# Side chain changes in a nanobody against a Bacteroidales thioredoxin-like protein

The nanobody covered a short helical stretch and the neighbouring loops of its target, a thioredoxin-like fold domain-containing protein from Bacteroidales. This surface was largely hydrophobic, with polar and charged groups around it.

Target sequence: MEIIVLGTGCPNCKTTYDRVAKVMADTNSTATLKKEEDILEIVKYNIMSLPAVVVDGEVKIKGYVPTEEEIKQVIN

Starting nanobody: EVQLVESGGGLVQPGRSLTLSCAASGFAVSERAMGWYRQAPGKQRELVAAIDSRRTVYADSVKGRFTISRDNAKNSIYLQMNSLRPEDTALYYCAAFSFREQRFYWGQGTQVTVSS

Computed backbone of the complex, before any changes:
């Protein structure tokens, strides 16, 4: 499982990344976590709002900072 | 106020070419990442091409056939579409990304129909 947080380095994007990392630690996840901050790479995911969370190449959350519970639901 | 106005769409035969234009106001096209997206009936909007100050990217389905470009003097971006195919039929949107607002701005779209 690969999780990518898409965002251009804004506070919401950092909060999203940190929250995903926390949920992964809390659940002992073996997934890999990455961030993508390059807008030209981000647009390849066909998203129209940021931040976003991509799980195994599929956009699961877009346009807001997810709660820990929402993150748990999409990374299971 | 940011506005994007697309033009240049139309009905063309397969194998022909079209040039789309997007005139921007409210910002300089040199200052933002911009792009072309398209949406066919019943499908999701998809990236066609994007450009920033130094680079361009293209969807795999259009590489070698489409070219995005920018003209700072006219404050516009363009999409040159060559070797058009029926599957290129879609509503084409111009988009600009605002780093400050962390969102995309969109035009109204221009229709391209490729049919014999």
């Amino acid at each position: 499982m690969e999780i990518i947080v898409l965002g251009t380095g804004c506070p919401n994007c950092k909060t999203t990344y940190d929250r995903v990392a926390k949920v992964m630690a809390d659940t002992n996840s073996t997934a890999t976590l990455k961030k993508e901050e390059d807008i030209l790479e981000i647009v390849k995911y066909n998203i129209m709002s940021l931040p976003a969370v991509v799980v195994d190449g599929e956009v699961k959350i877009k346009g807001y900072v997810p709660t820990e519970e929402e993150i748990k639901q999409v990374i299971n | 106020e940011v506005q994007l106005v697309e033009s240049g769409g139309g009905l063309v035969q397969p194998g022909r070419s079209l040039t789309l234009s997007c005139a921007a106001s409210g910002f300089a096209v040199s200052e933002r990442a911009m792009g072309w997206y398209r949406q066919a009936p019943g499908k999701q909007r998809e990236l066609v091409a994007a450009i920033d100050s130094r680079r361009t990217v293209y969807a795999d389905s259009v590489k070698g056939r489409f070219t995005i470009s920018r003209d700072n003097a006219k404050n516009s971006i363009y999409l040159q579409m060559n070797s058009l195919r029926p599957e290129d039929t879609a509503l084409y949107y111009c988009a600009a990304f605002s780093f400050r607002e962390q969102r995309f701005y969109w035009g109204q779209g221009t229709q391209v129909t490729v049919s014999s």

The target's helix presented I39, L40, E41, V43 and K44, with D38 just before it. One target loop supplied T8, G9 and C10, and another supplied N46, M48 and L50.

Every effect below reflects how a model rated a predicted interface, so structures and outcomes alike were computed, not measured. Each mutant was compared with the parent sequence, meaning the best design up to that point.

## 1. F99E

The CDR3 change F99E left the ranking about where it was. Phenylalanine had rested against target T8 and I39, whereas glutamate hydrogen-bonded to T8. Several contacts shifted elsewhere too, so gains and losses may have cancelled. The parent sequence kept F99.

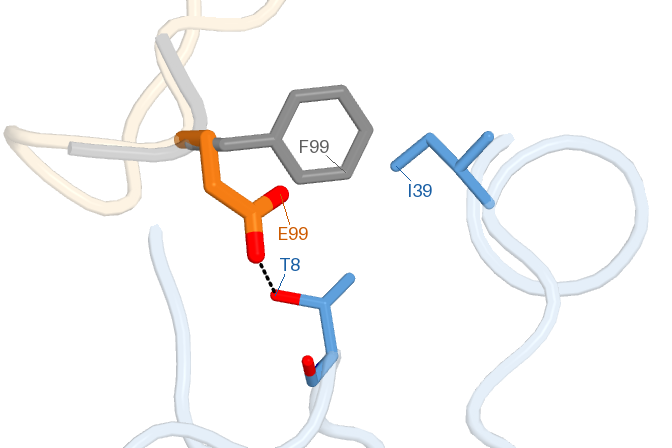
F99E, with the old side chain in gray, the new one in orange, and target T8 and I39 in blue. These views use one predicted model apiece and draw its polar contacts as dashes; some don't hold up in repeat predictions, and the text doesn't count them.

## 2. Q102H

Q102H, also in CDR3, was predicted to strengthen binding. Like glutamine, histidine hydrogen-bonded to target T8 and touched C10, but it also packed against T8, which binder F99 stopped doing. A flat ring that combines polar atoms with a packing surface probably suited this loop. This mutant became the parent sequence.

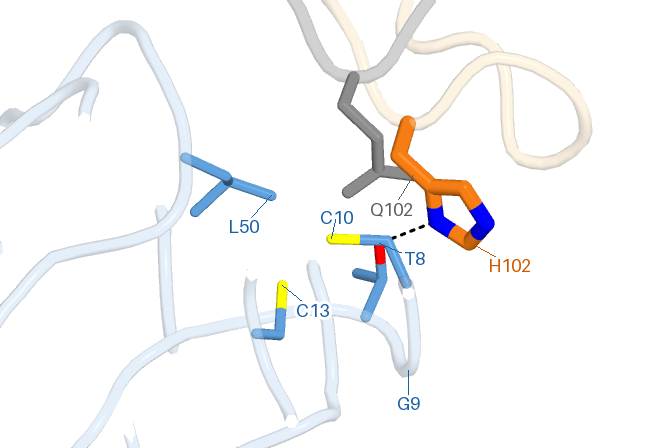
Q102H beside target T8, G9, C10, C13 and L50.

## 3. A28T, D52N and H102R

The mutant carrying A28T, D52N and H102R ranked lower and was dropped. Binder position 28 had no steady target contact, and N52 touched target L40 as aspartate had. Arginine at 102 still reached target C10 but lost both the hydrogen bond and the packing with T8. That loss is a plausible cause, although the changes were not separated.

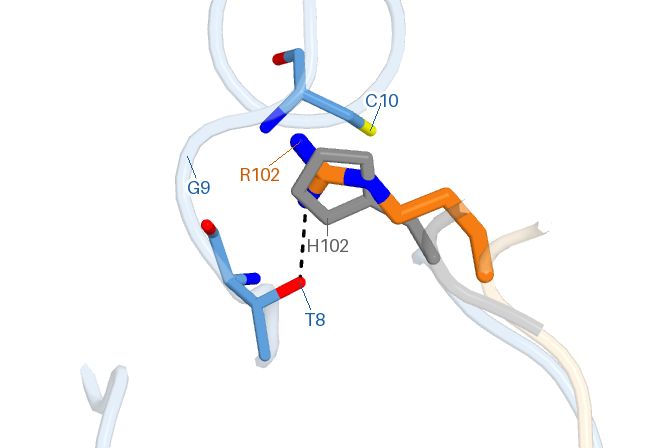
H102R near target T8, G9 and C10.

## 4. F99Y, H102Q and R103F

Together, F99Y, H102Q and R103F weakened predicted binding, so the parent sequence stayed. Tyrosine at 99 kept target I39 and added T8, while binder position 103 remained out of contact. Returning to glutamine at 102 removed the ring's packing against target T8, and the tyrosine apparently could not make up for it.

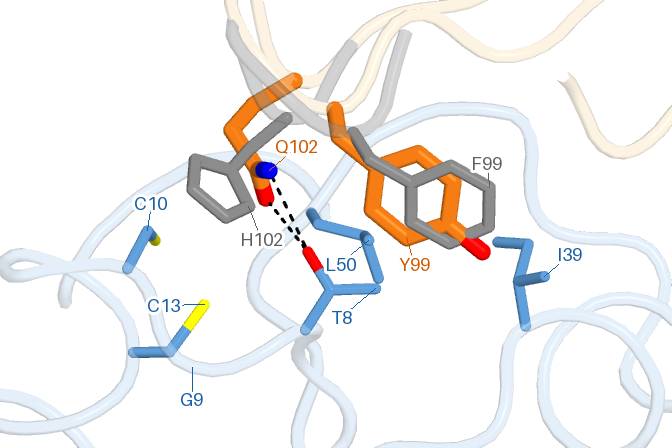
H102Q and F99Y among target residues including T8, C10 and I39.

## 5. R55W, F97L and H102Y

Combining R55W, F97L and H102Y gave a mutant that ranked far lower and was discarded. In the parent sequence, R55 formed a salt bridge with target D38, F97 lay against target T8, I39 and L50, and H102 held the target's T8 loop. The mutant could not be placed reliably on the target, so there were no new contacts to interpret.

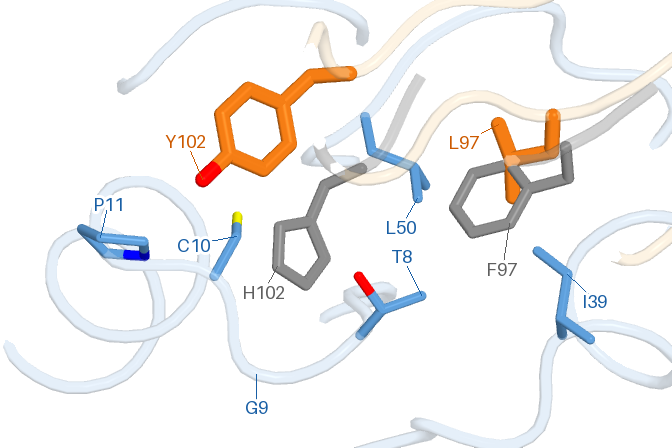
H102Y and F97L with target residues including T8, C10, I39 and L50.

## 6. A50I, V57I and R100T

With A50I, V57I and R100T, the design ranked higher, and all three changes were carried forward. In CDR2, A50 had only grazed target L40 and V43, and the larger isoleucine packed against both. Binder I57 kept target L40 but lost K44, and binder position 100 had no steady contact before or after. Better filling beside the helix is one possible explanation, but this mutant did not isolate it.

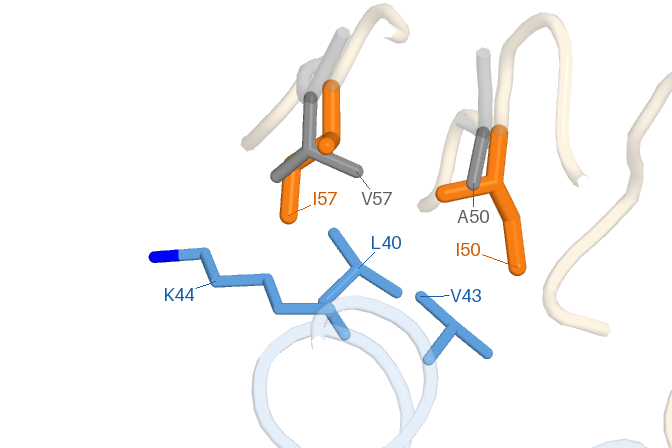
V57I and A50I facing target L40, V43 and K44.

## 7. A28P, M34T and F99Q

Predicted binding was essentially unchanged by A28P, M34T and F99Q, and the set was not kept. Neither CDR1 position, 28 or 34, engaged the target. Glutamine at 99 traded packing against target I39 for a hydrogen bond to the T8 backbone, and binder R55 gained a salt bridge with target E41, with no net benefit.

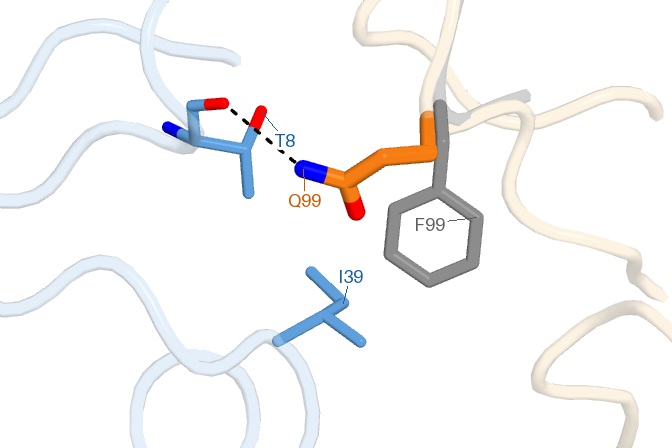
F99Q next to target T8 and I39.

## 8. A28P

On its own, A28P ranked about level with the parent sequence and was not adopted. Neither alanine nor proline made a lasting target contact. Proline restricts the backbone, but this part of CDR1 seemed to tolerate it.

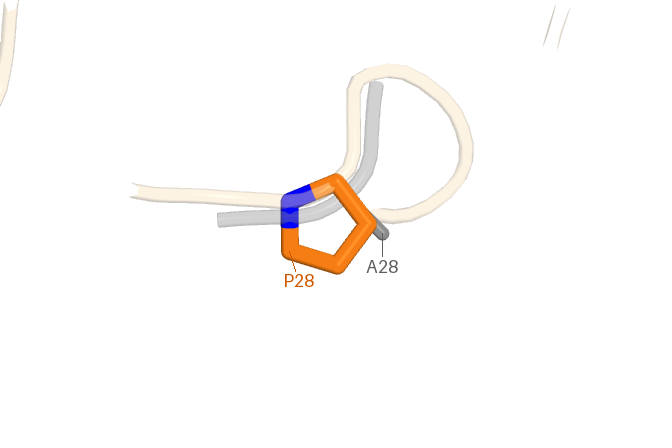
A28P, with no target residue near enough to be drawn.

## 9. R32W, D52R and F99Q

R32W, D52R and F99Q were together predicted to strengthen binding, giving a new parent sequence. Position 32 in CDR1 stayed out of contact, and R52 in CDR2 lay against target L40 as aspartate had. Q99 again exchanged target I39 for the T8 backbone, and binder R55 again reached target E41.

Those last contacts had appeared in mutant 7 without a gain, which points toward the other changes. Replacing a negative charge with a positive one near target D38 and E41 may have helped, although an indirect effect of W32 remains possible.

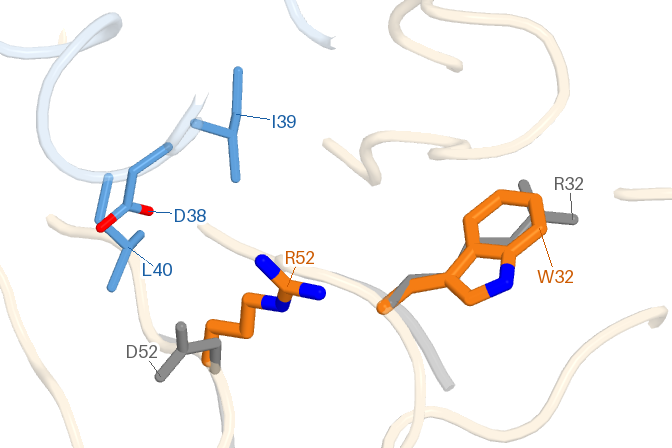
D52R and R32W, shown with target D38, I39 and L40.

## 10. I50A

The reversion I50A made little difference to the ranking. Alanine gave up most of the contact with target L40 and V43, but binder A33 and R52 picked up target I39, and binder I57 regained target L40. Neighbours seemed able to compensate, which cautions against crediting I50 alone for mutant 6. The parent sequence retained isoleucine.

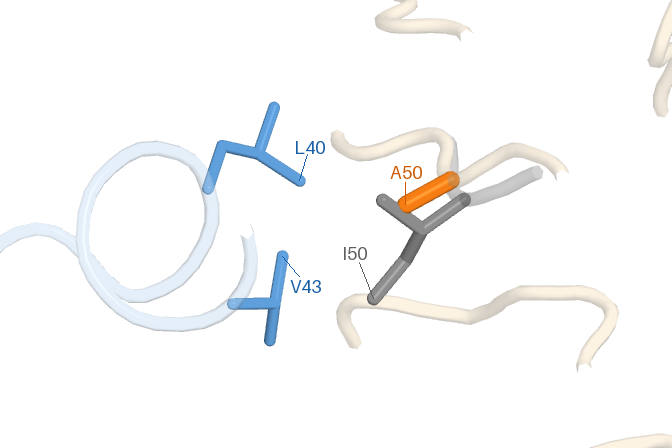
I50A opposite target L40 and V43.

## 11. F104I

The single CDR3 change F104I ranked far lower and was rejected. Phenylalanine had packed against target I39 and M48, and with isoleucine no dependable arrangement of the complex emerged. Hydrophobicity alone was apparently insufficient: a shorter, branched side chain may not span the surface that the ring covered.

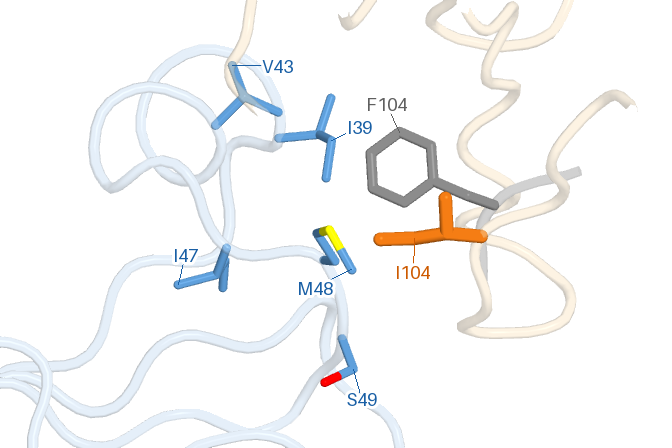
F104I amid target I39, V43, I47, M48 and S49.

## 12. R52Y, R55P and F97M

R52Y, R55P and F97M were predicted to weaken binding greatly, and none was kept. Tyrosine at 52 touched target I39 as well as L40, but proline at 55 lost the salt bridges to target D38 and E41 and the contact with L40. Methionine at 97 retained target I39 while losing T8 and L50. Either loss could have mattered, as could a proline distorting CDR2.

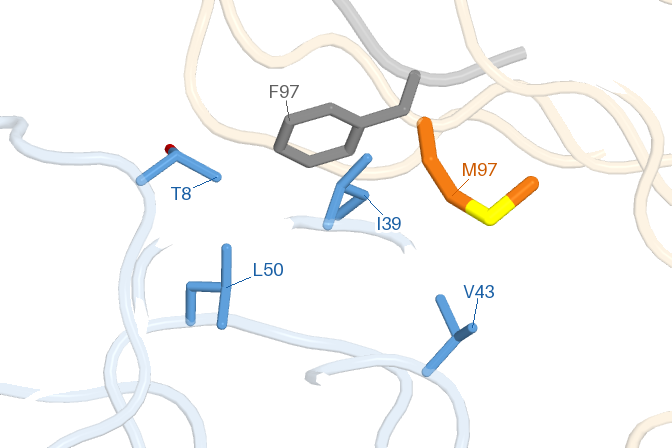
F97M with target T8, I39, V43 and L50.

## 13. R55L, F97M and Q99L

The mutant with R55L, F97M and Q99L ranked far below the parent sequence and was set aside. Leucine at 55 preserved packing with target L40 but could form no salt bridge, and M97 again reached only target I39. Leucine at 99 swapped the hydrogen bond to target T8 for contact with I39. New hydrophobic contacts on the helix apparently did not replace what was lost.

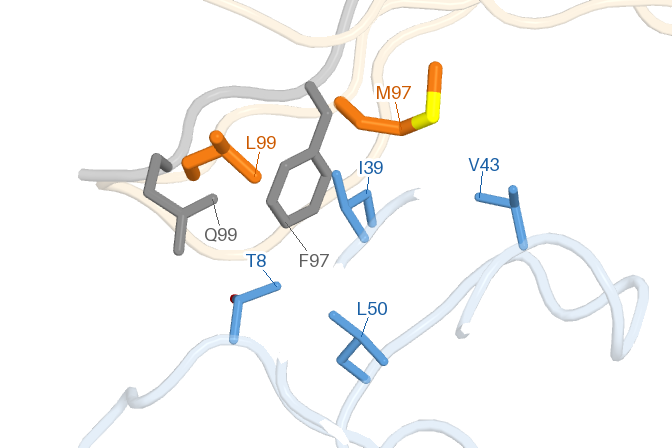
F97M and Q99L alongside target T8, I39, V43 and L50.

## 14. I57V, Q99Y and H102Q

Predicted binding weakened sharply with I57V, Q99Y and H102Q, leaving the parent sequence in place. Valine at 57 added target L40 to its K44 contact, and Y99 packed against target T8 and I39. However, binder positions 99 and 102 both lost their hydrogen bonds to the target's T8 backbone, and Q102 also lacked histidine's packing with T8 and G9. A looser hold on that loop probably outweighed the additions.

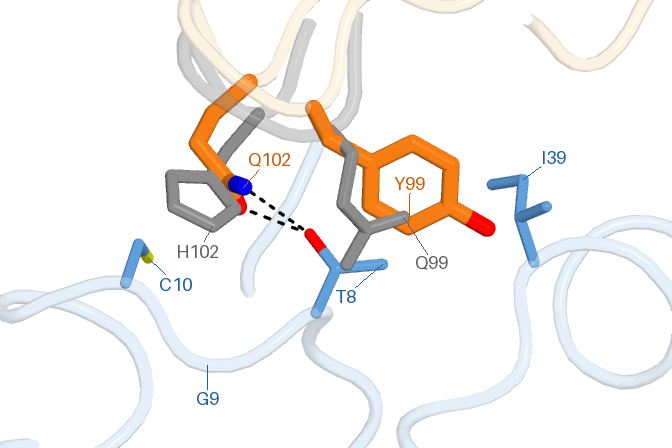
H102Q and Q99Y around target T8, G9, C10 and I39.

## 15. H102T

H102T alone ranked lower, so histidine stayed. Threonine touched target C10 and L50, but the hydrogen bonds to T8 and the packing with T8 and G9 disappeared. Although polar, it was probably too short to take over the ring's role.

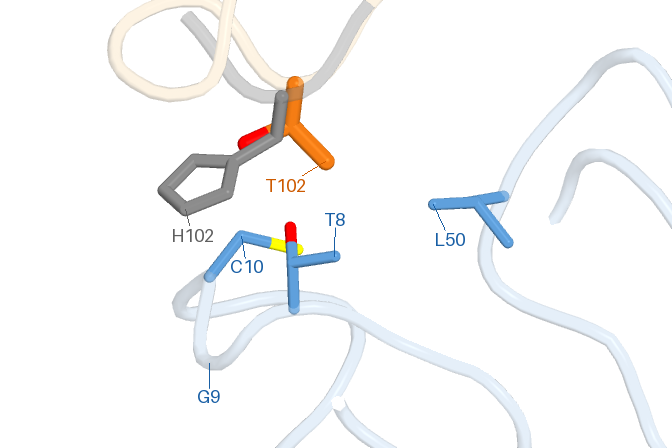
H102T by target T8, G9, C10 and L50.

## 16. R52V

R52V was predicted to weaken binding and was not retained. Valine still packed against target L40, so the losses lay elsewhere: binder R55, Q99 and F104 let go of target E41, T8 and I39, respectively. Arginine may have contributed through its charge or by helping to seat the rest of the interface.

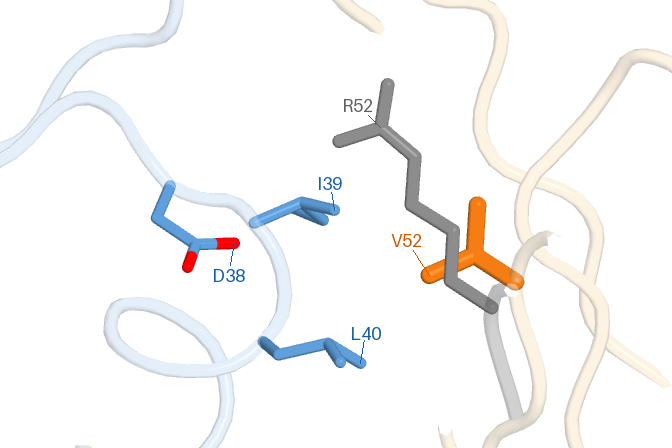
R52V close to target D38, I39 and L40.

## 17. R55Y

The R55Y mutant ranked lower and did not replace the parent sequence. Tyrosine maintained the contact with target L40 but lost the salt bridges to D38 and E41. As an isolated change, it supported the inference that this acidic edge favored a positive charge over packing alone.

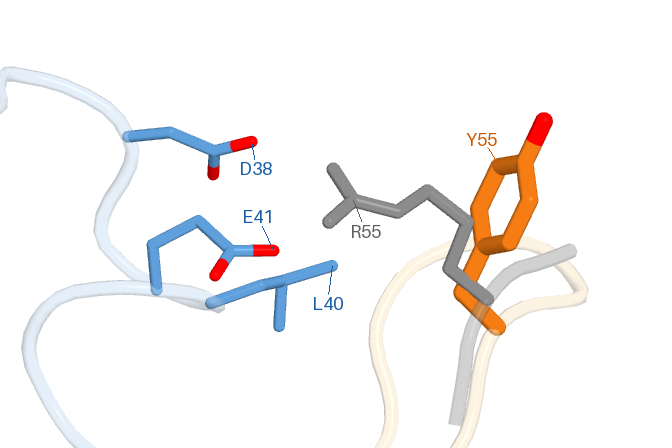
R55Y beside target D38, L40 and E41.

## What this target wants from a binder

The best design was mutant 9, which ranked far higher than the start and carried R32W, A50I, D52R, V57I, F99Q, R100T and Q102H.

Final sequence: EVQLVESGGGLVQPGRSLTLSCAASGFAVSEWAMGWYRQAPGKQRELVAIIRSRRTIYADSVKGRFTISRDNAKNSIYLQMNSLRPEDTALYYCAAFSQTEHRFYWGQGTQVTVSS

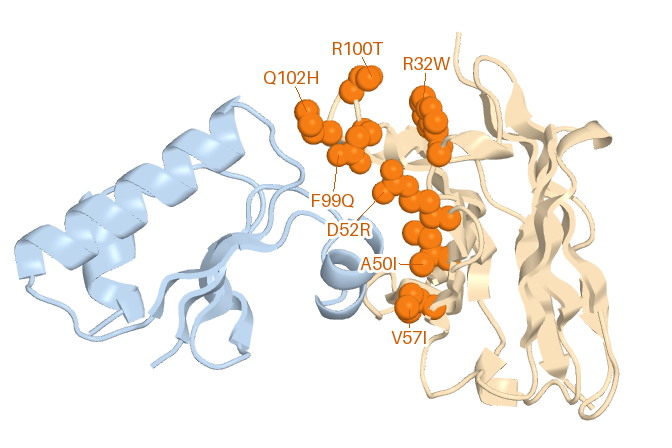
The final complex, with the target in pale blue, the binder in pale orange, and side chains that differ from the start as orange spheres.

The predictions favored aromatic side chains over the hydrophobic centre: binder F104 on target I39 and M48, and probably F97 on target T8, I39 and L50, although F97 was never changed alone. The framework also took part, with Y37, R45 and W106 against target M48 and binder L47 against target V43 and N46, but these positions were not varied.

At the edges, the predictions favored histidine at binder position 102, hydrogen-bonding to target T8 and packing along T8 to C10. They also favored arginine at 55, paired with target D38 and E41, and at 52, against target L40. Binder position 50 accepted alanine or isoleucine, and 99 accepted phenylalanine or a polar side chain reaching target T8.

The changes to avoid, by these predictions, were replacing the central phenylalanines with aliphatic residues, removing the positive charges at 52 and 55, and giving up the histidine, even when the replacement added hydrophobic contact elsewhere.